Antibody Fv design against bacterial S-adenosylmethionine synthetase

Target, S-adenosylmethionine synthetase (possibly a single domain): MSAQDRHVILLVSQWCPTCPHADALWRKLQEEYGFKYEVLDIATPEGRYWVNKLMVRSVPSSVVDGKLAFVGVPEEGEARQVIEQGVQTG

Starting Fv, numbered sequentially along each chain: VH: EVQLQQSGAELVRAGSSVKMSCKASGYTSTNILFNWVKQRPGQGLEWIGYILHGNGATKYNEKFKGKTTLTVDKSSSTAYMQLRSLTSEDSAVYFCARLSQIDFVYSFDYWGQGTTLTVSS VL: DISMTQGTSSLSARLGDRVTISCRASQDIQKALNWYQQKPDGTVSLLIYYASKLQSGVPSRFSGSGSGTDYSLTISTLEQEDIATYFCQQISWPPSTFGGGTKLEIK

Backbone model:
């Protein structure tokens, strides 16, 4: 699966001052790699779906290809690795 | 337990600026999300905005964006609020409060004692 | 902005009475509603969060209920120390907004 085929969802809240930093990181990488990117507020039905499905307990949280990849603001190098290689399973 | 200690009462002239402080103490994270709240005499409470101590990130009530500047001292657990171009409408008690978050449930669980600002003409 | 309406600005009751204070939001706030007590000396403290959850250290005579747009705070048995002004707050969507307050007095 190539980087441009990834689907990244950032889960955010209006009461989350670090969420904009995660958004800025993913937007930078989106311009570079071309993946699908969505920002979902946990107060919306769509955001709540992911919170419940993946048992998310804090924001920001990054969902990549349906899997919880990061809790908190990702480090850029680690975010690049996930986009290039996919979420590690082992 | 967290305690929030605010700076003392201020009497200032219209047209000037004022800066007040809120210092956190106790066994808490150094990454406190300080919220500021205005209470005019006989009125309800108005949320002004917040600032995260750890990185200085802010959010403002649009009503207060031109009036207020929120800052932090990263070397201590202290947040500051500056009010500019003071008028009589700015006379109020100003509270700081900590945002608590448990499983996406938000509340202001600790409040400072308030700082009374009186703006004279 | 989400407006919060407390239907009564002032309320008198006797010691031992059951007291209920109402709060209405202009839109569904999904239980993101808190209640605060402001004592006569100006001290503010959290009583109830998420519509019905009791803050640690708050007497069990306080309870909260409601959903959607309509919420209430109940004091089951009024005590002298409950003389205060009570504010509801929505924290569903910014700006966070407060009700106008209900001042509770003993008659």
């Amino acid at each position: 699966m190539s980087a441009q085929d990834r689907h990244v969802i950032l889960l955010v809240s209006q009461w989350c001052p670090t969420c904009p930093h995660a958004d800025a990181l993913w937007r930078k990488l989106q311009e570079e790699y071309g993946f699908k990117y969505e920002v979902l507020d946990i107060a919306t039905p769509e955001g709540r779906y992911w919170v419940n499905k993946l048992m998310v307990r804090s924001v920001p949280s990054s969902v990549v290809d349906g899997k919880l990849a990061f809790v908190g603001v990702p480090e850029e190098g680690e975010a690049r690795q996930v986009i290039e290689q996919g979420v590690q399973t082992g | 337990e967290v305690q929030l200690q605010q700076s003392g009462a201020e009497l200032v002239r219209a047209g000037s600026s004022v800066k007040m402080s809120c210092k956190a103490s106790g066994y808490t994270s150094t990454n406190i999300l300080f919220n500021w709240v205005k209470q005019r005499p006989g009125q309800g409470l108005e949320w002004i905005g917040y600032i995260l101590h750890g990185n200085g990130a802010t959010k403002y009530n649009e009503k207060f964006k031109g009036k207020t500047t929120l800052t932090v001292d990263k070397s201590s657990s202290t947040a500051y609020m500056q009010l500019r171009s003071l008028t009589s409408e700015d006379s109020a008690v100003y509270f700081c409060a900590r945002l608590s978050q448990i499983d996406f449930v938000y509340s202001f669980d600790y409040w400072g004692q308030g700082t009374t600002l009186t703006v004279s003409s | 902005d989400i407006s919060m309406t407390q239907g009564t600005s002032s309320l008198s009751a006797r010691l031992g009475d059951r007291v209920t204070i109402s709060c209405r939001a202009s839109q569904d706030i999904q239980k993101a509603l808190n209640w605060y007590q402001q004592k006569p000396d100006g001290t503010v403290s959290l009583l109830i969060y998420y519509a019905s959850k009791l803050q640690s250290g708050v007497p069990s005579r306080f309870s909260g209920s409601g959903s959607g747009t309509d919420y209430s705070l109940t004091i089951s048995t009024l005590e002298q120390e409950d003389i205060a002004t009570y504010f509801c707050q929505q924290i569903s969507w910014p700006p966070s907004t407060f009700g106008g307050g209900t001042k509770l007095e003993i008659k």

All structures and effects described here come from computational prediction, not from experiment.

Round 1 made the substitution H:L99Y in CDR-H3 (H: and L: mark the antibody's heavy and light chains, and target residues have no prefix). The leucine only grazed W15. The variant was predicted to bind far more weakly than the parent sequence. No reliable pose emerged, perhaps because a tyrosine ring needs more room than there was beside W15.

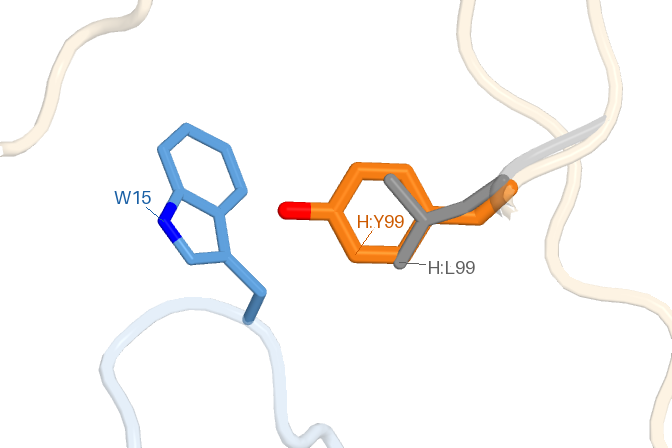
H:L99Y laid onto the parent's pose near W15, with the old side chain gray, the new one orange and the target blue. Dashes in these pictures mark polar contacts in a single prediction; the text follows the consensus of the predictions, so the two can differ.

Round 2 combined H:F104W/L:S96M. H:F104, in CDR-H3, lay against I42, V51, V56, R57, S58 and V59, while L:S96, in CDR-L3, touched W15. Predicted binding was much weaker, and the complex could not be modelled with confidence. Both substitutions added bulk, so either could have crowded the interface.

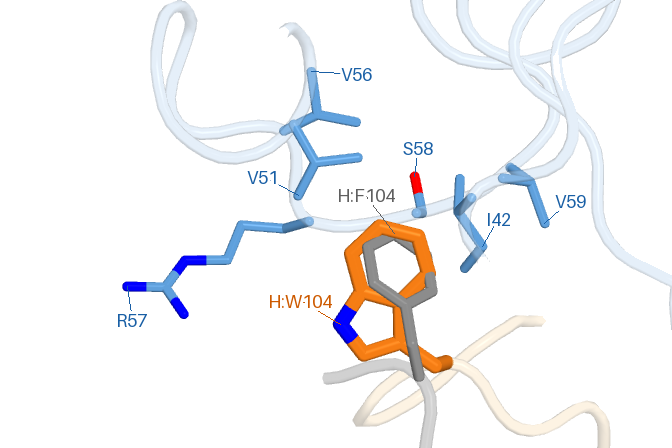
H:F104W with target residues I42, V51 and V56 to V59.

Round 3 tried L:P94L, replacing a CDR-L3 proline that rested on Q14 and W15. It was predicted to bind about as tightly as the parent sequence, which was kept. Leucine retained both contacts and added a backbone hydrogen bond to Q14, while H:L99 and H:F108 settled against W15. These additions may have been offset by the loss of proline's rigidity.

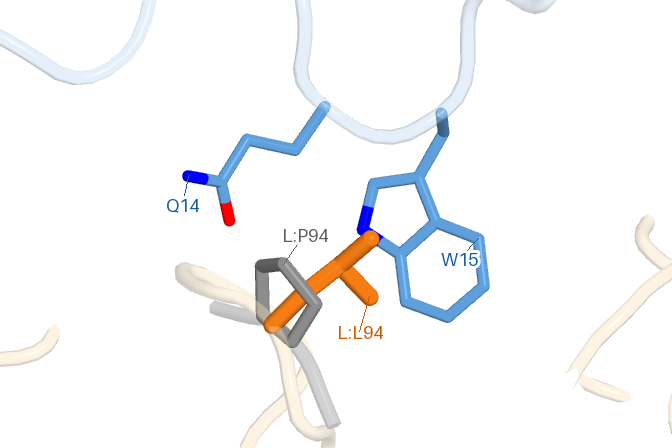
L:P94L beside Q14 and W15.

Round 4 substituted the same proline with tyrosine, L:P94Y. This variant was predicted to bind more weakly. The ring touched W15 but not Q14, and the pose shifted. CDR-H3 gained contacts along R57 to V59, but CDR-H2 lost its hydrogen bond to Q14 and two residues' packing on P17. The position seemed to accommodate an aliphatic side chain better than a large ring.

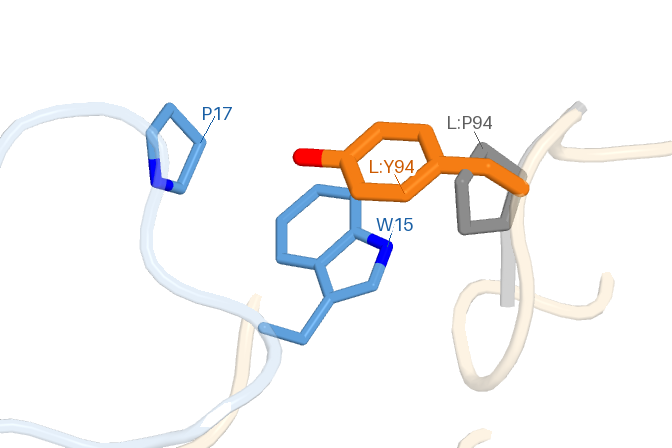
L:P94Y with W15 and P17, the old binder laid onto the new pose.

Round 5 paired H:L99F/L:S96M, at two positions bordering W15. The prediction was for far weaker binding, with no dependable pose. Each change echoed an earlier attempt to add bulk here, suggesting tight space around W15, though their effects could not be separated.

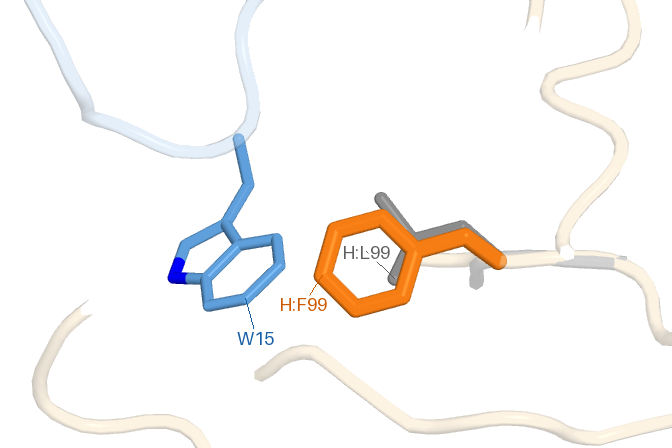
H:L99F near W15, laid onto the parent's pose.

In round 6, H:Y106N replaced a CDR-H3 tyrosine that hydrogen-bonded to S13 and packed against W15. The result was predicted to bind more weakly. The antibody took a different pose, with the asparagine against P45. Tyrosine's combination of a ring and a far-reaching hydroxyl probably helped hold the original orientation.

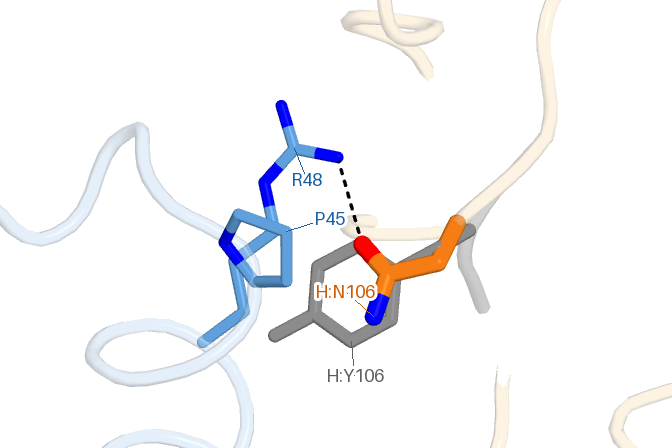
H:Y106N with P45 and R48, the old binder laid onto the new pose.

Round 7, H:F104G/H:Y106S, removed both the ring on the patch around V51 and the ring on W15. Binding was predicted to weaken. The glycine backbone hydrogen-bonded to R48 and R57, but the serine made no lasting contact and H:A57 left P17. The new bonds, along with a few contacts gained elsewhere, apparently could not replace the buried aromatic surface.

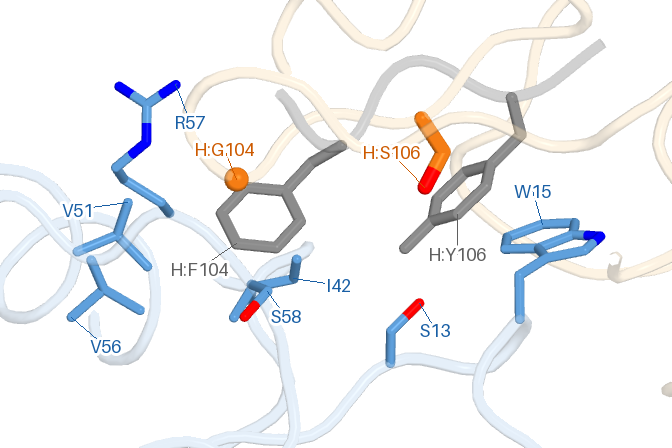
H:F104G/H:Y106S with S13, W15, I42, V51 and V56 to S58.

Round 8 introduced H:Y50F/H:D103S. H:Y50, in CDR-H2, packed on W15 and P17 and hydrogen-bonded to the Q14 backbone, while H:D103, in CDR-H3, formed a salt bridge with R57. The pair was predicted to bind more tightly and became the parent sequence. Phenylalanine kept the packing, serine only brushed R57, and L:Q30 gained a hydrogen bond to R48. The two lost polar interactions may have barely repaid the cost of shedding water, but neither substitution could be credited alone.

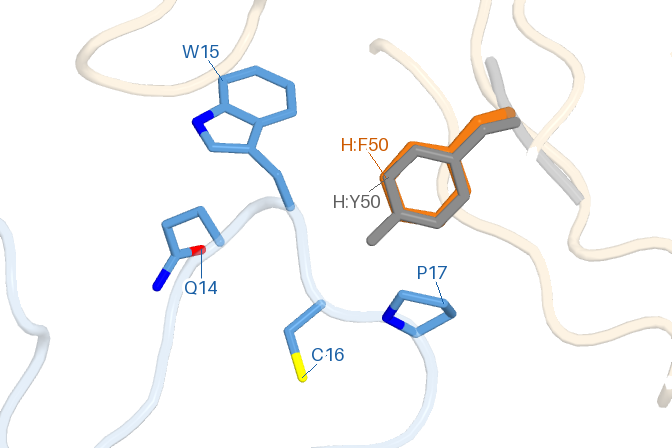
H:Y50F with target residues Q14 to P17.

Round 9 made H:L33R/H:L52F, changing leucines in CDR-H1 and CDR-H2 that both lay on P17. The variant was predicted to bind more weakly than the new parent sequence. Both replacements still touched P17, the arginine hydrogen-bonded to the W15 backbone, and H:N55 gained contacts with P17 and H21, but L:S96 lost W15. Burying a charge against proline was one plausible cost.

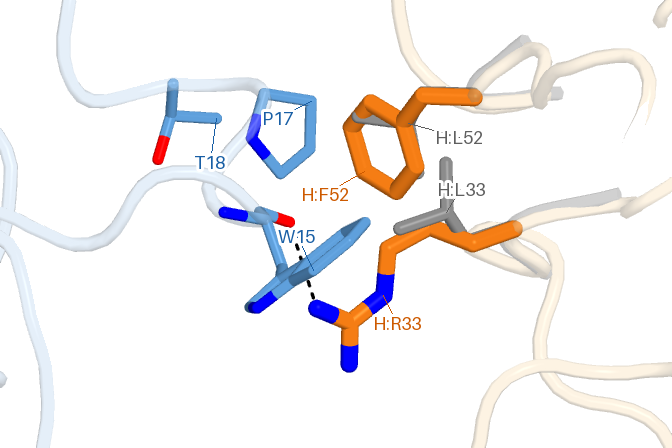
H:L33R/H:L52F with W15, P17 and T18.

Round 10 tested H:K59R/H:F104W. The CDR-H2 lysine hydrogen-bonded to Q14, including its backbone, and the phenylalanine occupied its patch around V51. Predicted binding fell sharply. Both new residues reproduced the old contacts, which therefore did not explain the drop. Tryptophan at H:104 had now appeared in two much weaker variants, though never by itself.

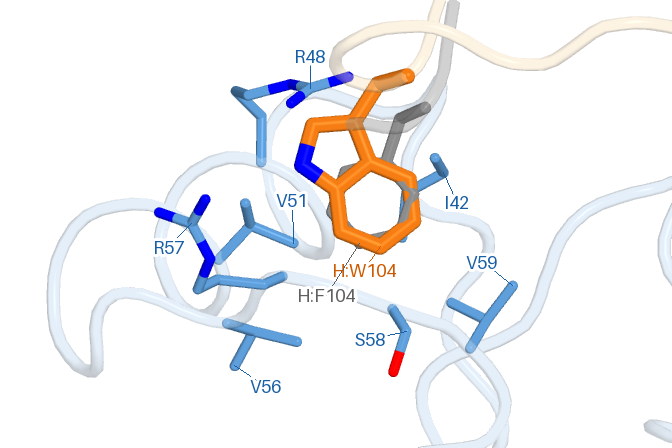
H:F104W with I42, R48, V51 and V56 to V59.

Round 11 added just a hydroxyl to that same phenylalanine, H:F104Y. This was predicted to bind far more weakly. Tyrosine kept I42 and V51 and reached R48, but lost the whole stretch from V56 to V59. H:S103 gained hydrogen bonds to the backbone there, while L:Q30 lost its bond to R48. The largely nonpolar patch probably had no good place for a hydroxyl.

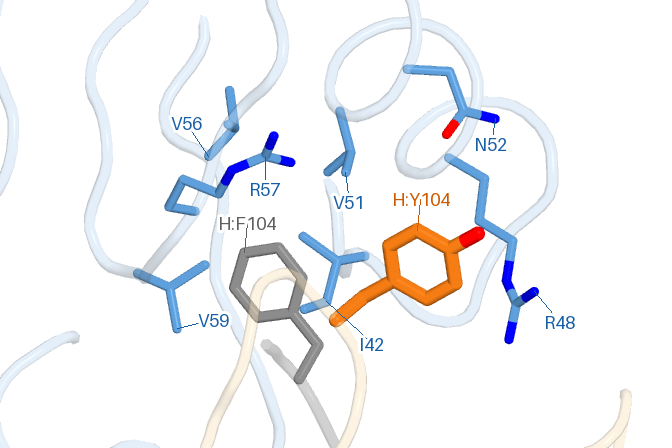
H:F104Y with I42, R48, V51, N52, V56, R57 and V59.

Round 12 combined L:I91M/L:P94Y in CDR-L3. L:I91 packed on W15 and hydrogen-bonded to it through the backbone, and L:P94 touched Q14 and W15. Much weaker binding was predicted, and no trustworthy pose was found. L:P94Y had already been unfavorable alone, so the methionine's share remained unclear.

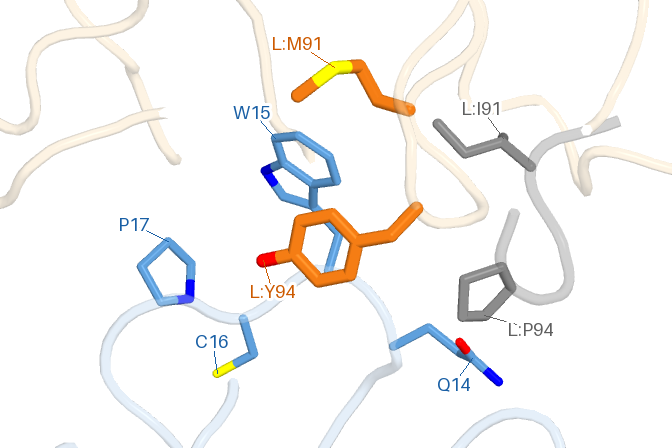
L:I91M/L:P94Y with Q14 to P17.

Round 13 made the single substitution H:L52Y, at a leucine resting on P17. The variant was predicted to bind more tightly and was carried forward as the parent sequence. Tyrosine stayed on P17, and H:N55 gained a hydrogen bond to that residue's backbone. Aromatic rings stack well on proline, which may explain the gain. If so, H:L33R was the likelier liability in round 9, although phenylalanine was never tested alone at H:52.

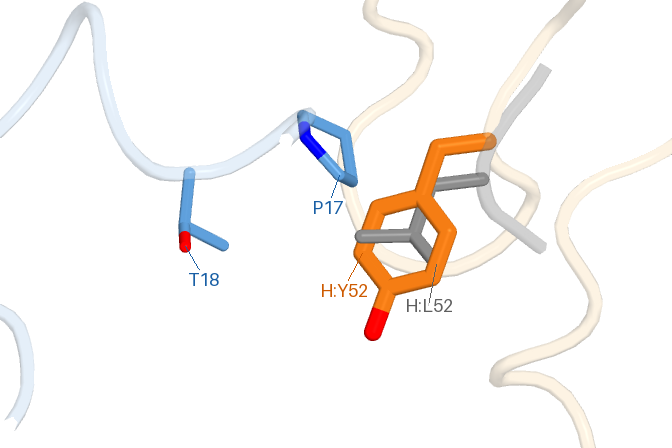
H:L52Y beside P17 and T18.

Round 14 tried H:S100T, at a CDR-H3 serine with no persistent target contact. Predicted binding was essentially unchanged, and the serine was retained. Threonine did not engage the target either, though neighboring H:L99 packed on W15. The extra methyl group seemed to matter little.

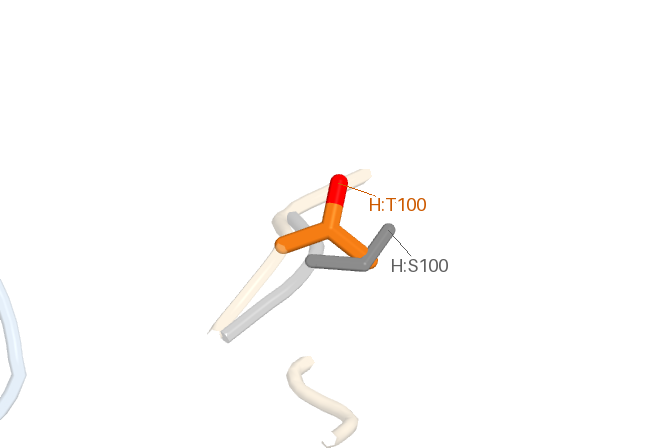
H:S100T, with no target residue near enough to draw.

In round 15, L:S96A removed the hydroxyl from a serine touching W15. It was predicted to bind about as tightly as before and was not adopted. Alanine made only marginal contact with W15, suggesting that a small residue sufficed and the hydroxyl contributed little.

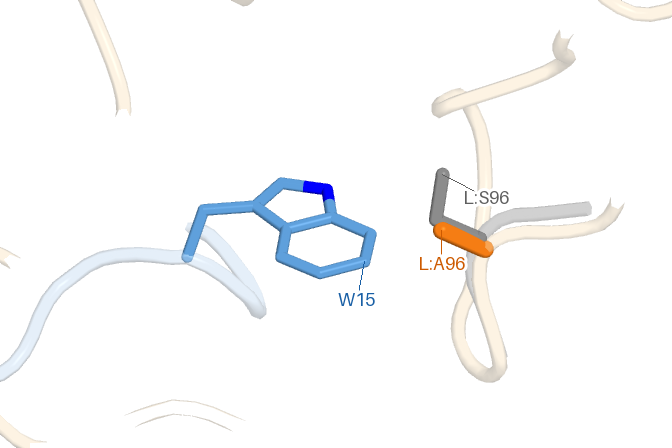
L:S96A beside W15.

Round 16 made H:F50Y/H:F104Y, adding hydroxyls to the rings on W15 and on the patch around V51. The pair was predicted to bind more weakly. H:Y50 packed on W15 without recovering its original bond to Q14. H:Y104 lost V59 but kept the rest of the patch, and H:Y106 gained packing on S13. Given round 11, H:F104Y was the likelier cause.

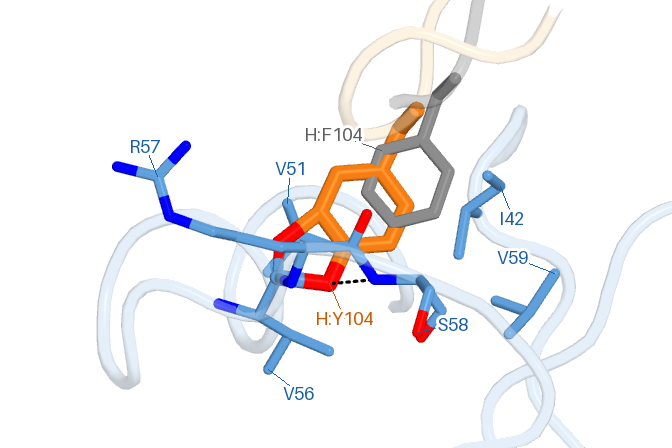
H:F104Y with I42, V51 and V56 to V59.

The best design came from round 13 and carried H:Y50F/H:L52Y/H:D103S. It was predicted to bind more tightly than the starting Fv, with moderate confidence in the modelled interface.

Final sequence: VH: EVQLQQSGAELVRAGSSVKMSCKASGYTSTNILFNWVKQRPGQGLEWIGFIYHGNGATKYNEKFKGKTTLTVDKSSSTAYMQLRSLTSEDSAVYFCARLSQISFVYSFDYWGQGTTLTVSS VL: DISMTQGTSSLSARLGDRVTISCRASQDIQKALNWYQQKPDGTVSLLIYYASKLQSGVPSRFSGSGSGTDYSLTISTLEQEDIATYFCQQISWPPSTFGGGTKLEIK

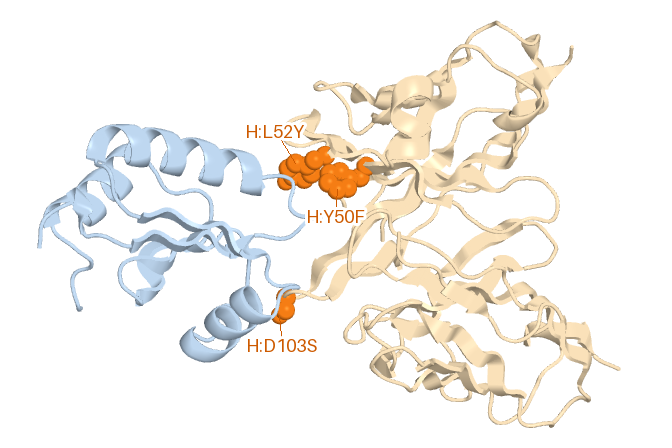
The final complex, with the target pale blue, the binder pale orange and the side chains changed from the start as orange spheres.

Overall, the predictions favored a binder that covered three features of the target. The first was W15, enclosed by H:W47, H:F50, H:Y106, L:I91, L:P94 and L:S96, with H:Y106 also bonding to S13 and with H:K59 and L:W93 engaging Q14. This site favored tyrosine at H:106, proline or leucine at L:94 and a small residue at L:96. The second was P17, which favored tyrosine at H:52, supported by H:L33, H:A57 and a hydrogen bond from H:N55. The third was the patch formed by I42, V51 and V56 to V59, where no variant that replaced H:F104 matched its parent sequence.

The predictions argued against rings at H:99 or L:94 and against a hydroxyl on the H:104 ring. Tryptophan at H:104, methionine at L:96 and arginine at H:33 were also suspect, though tested only in pairs. The salt bridge to R57 proved dispensable in the models, and extra hydrogen bonds did not make up for disturbed nonpolar packing.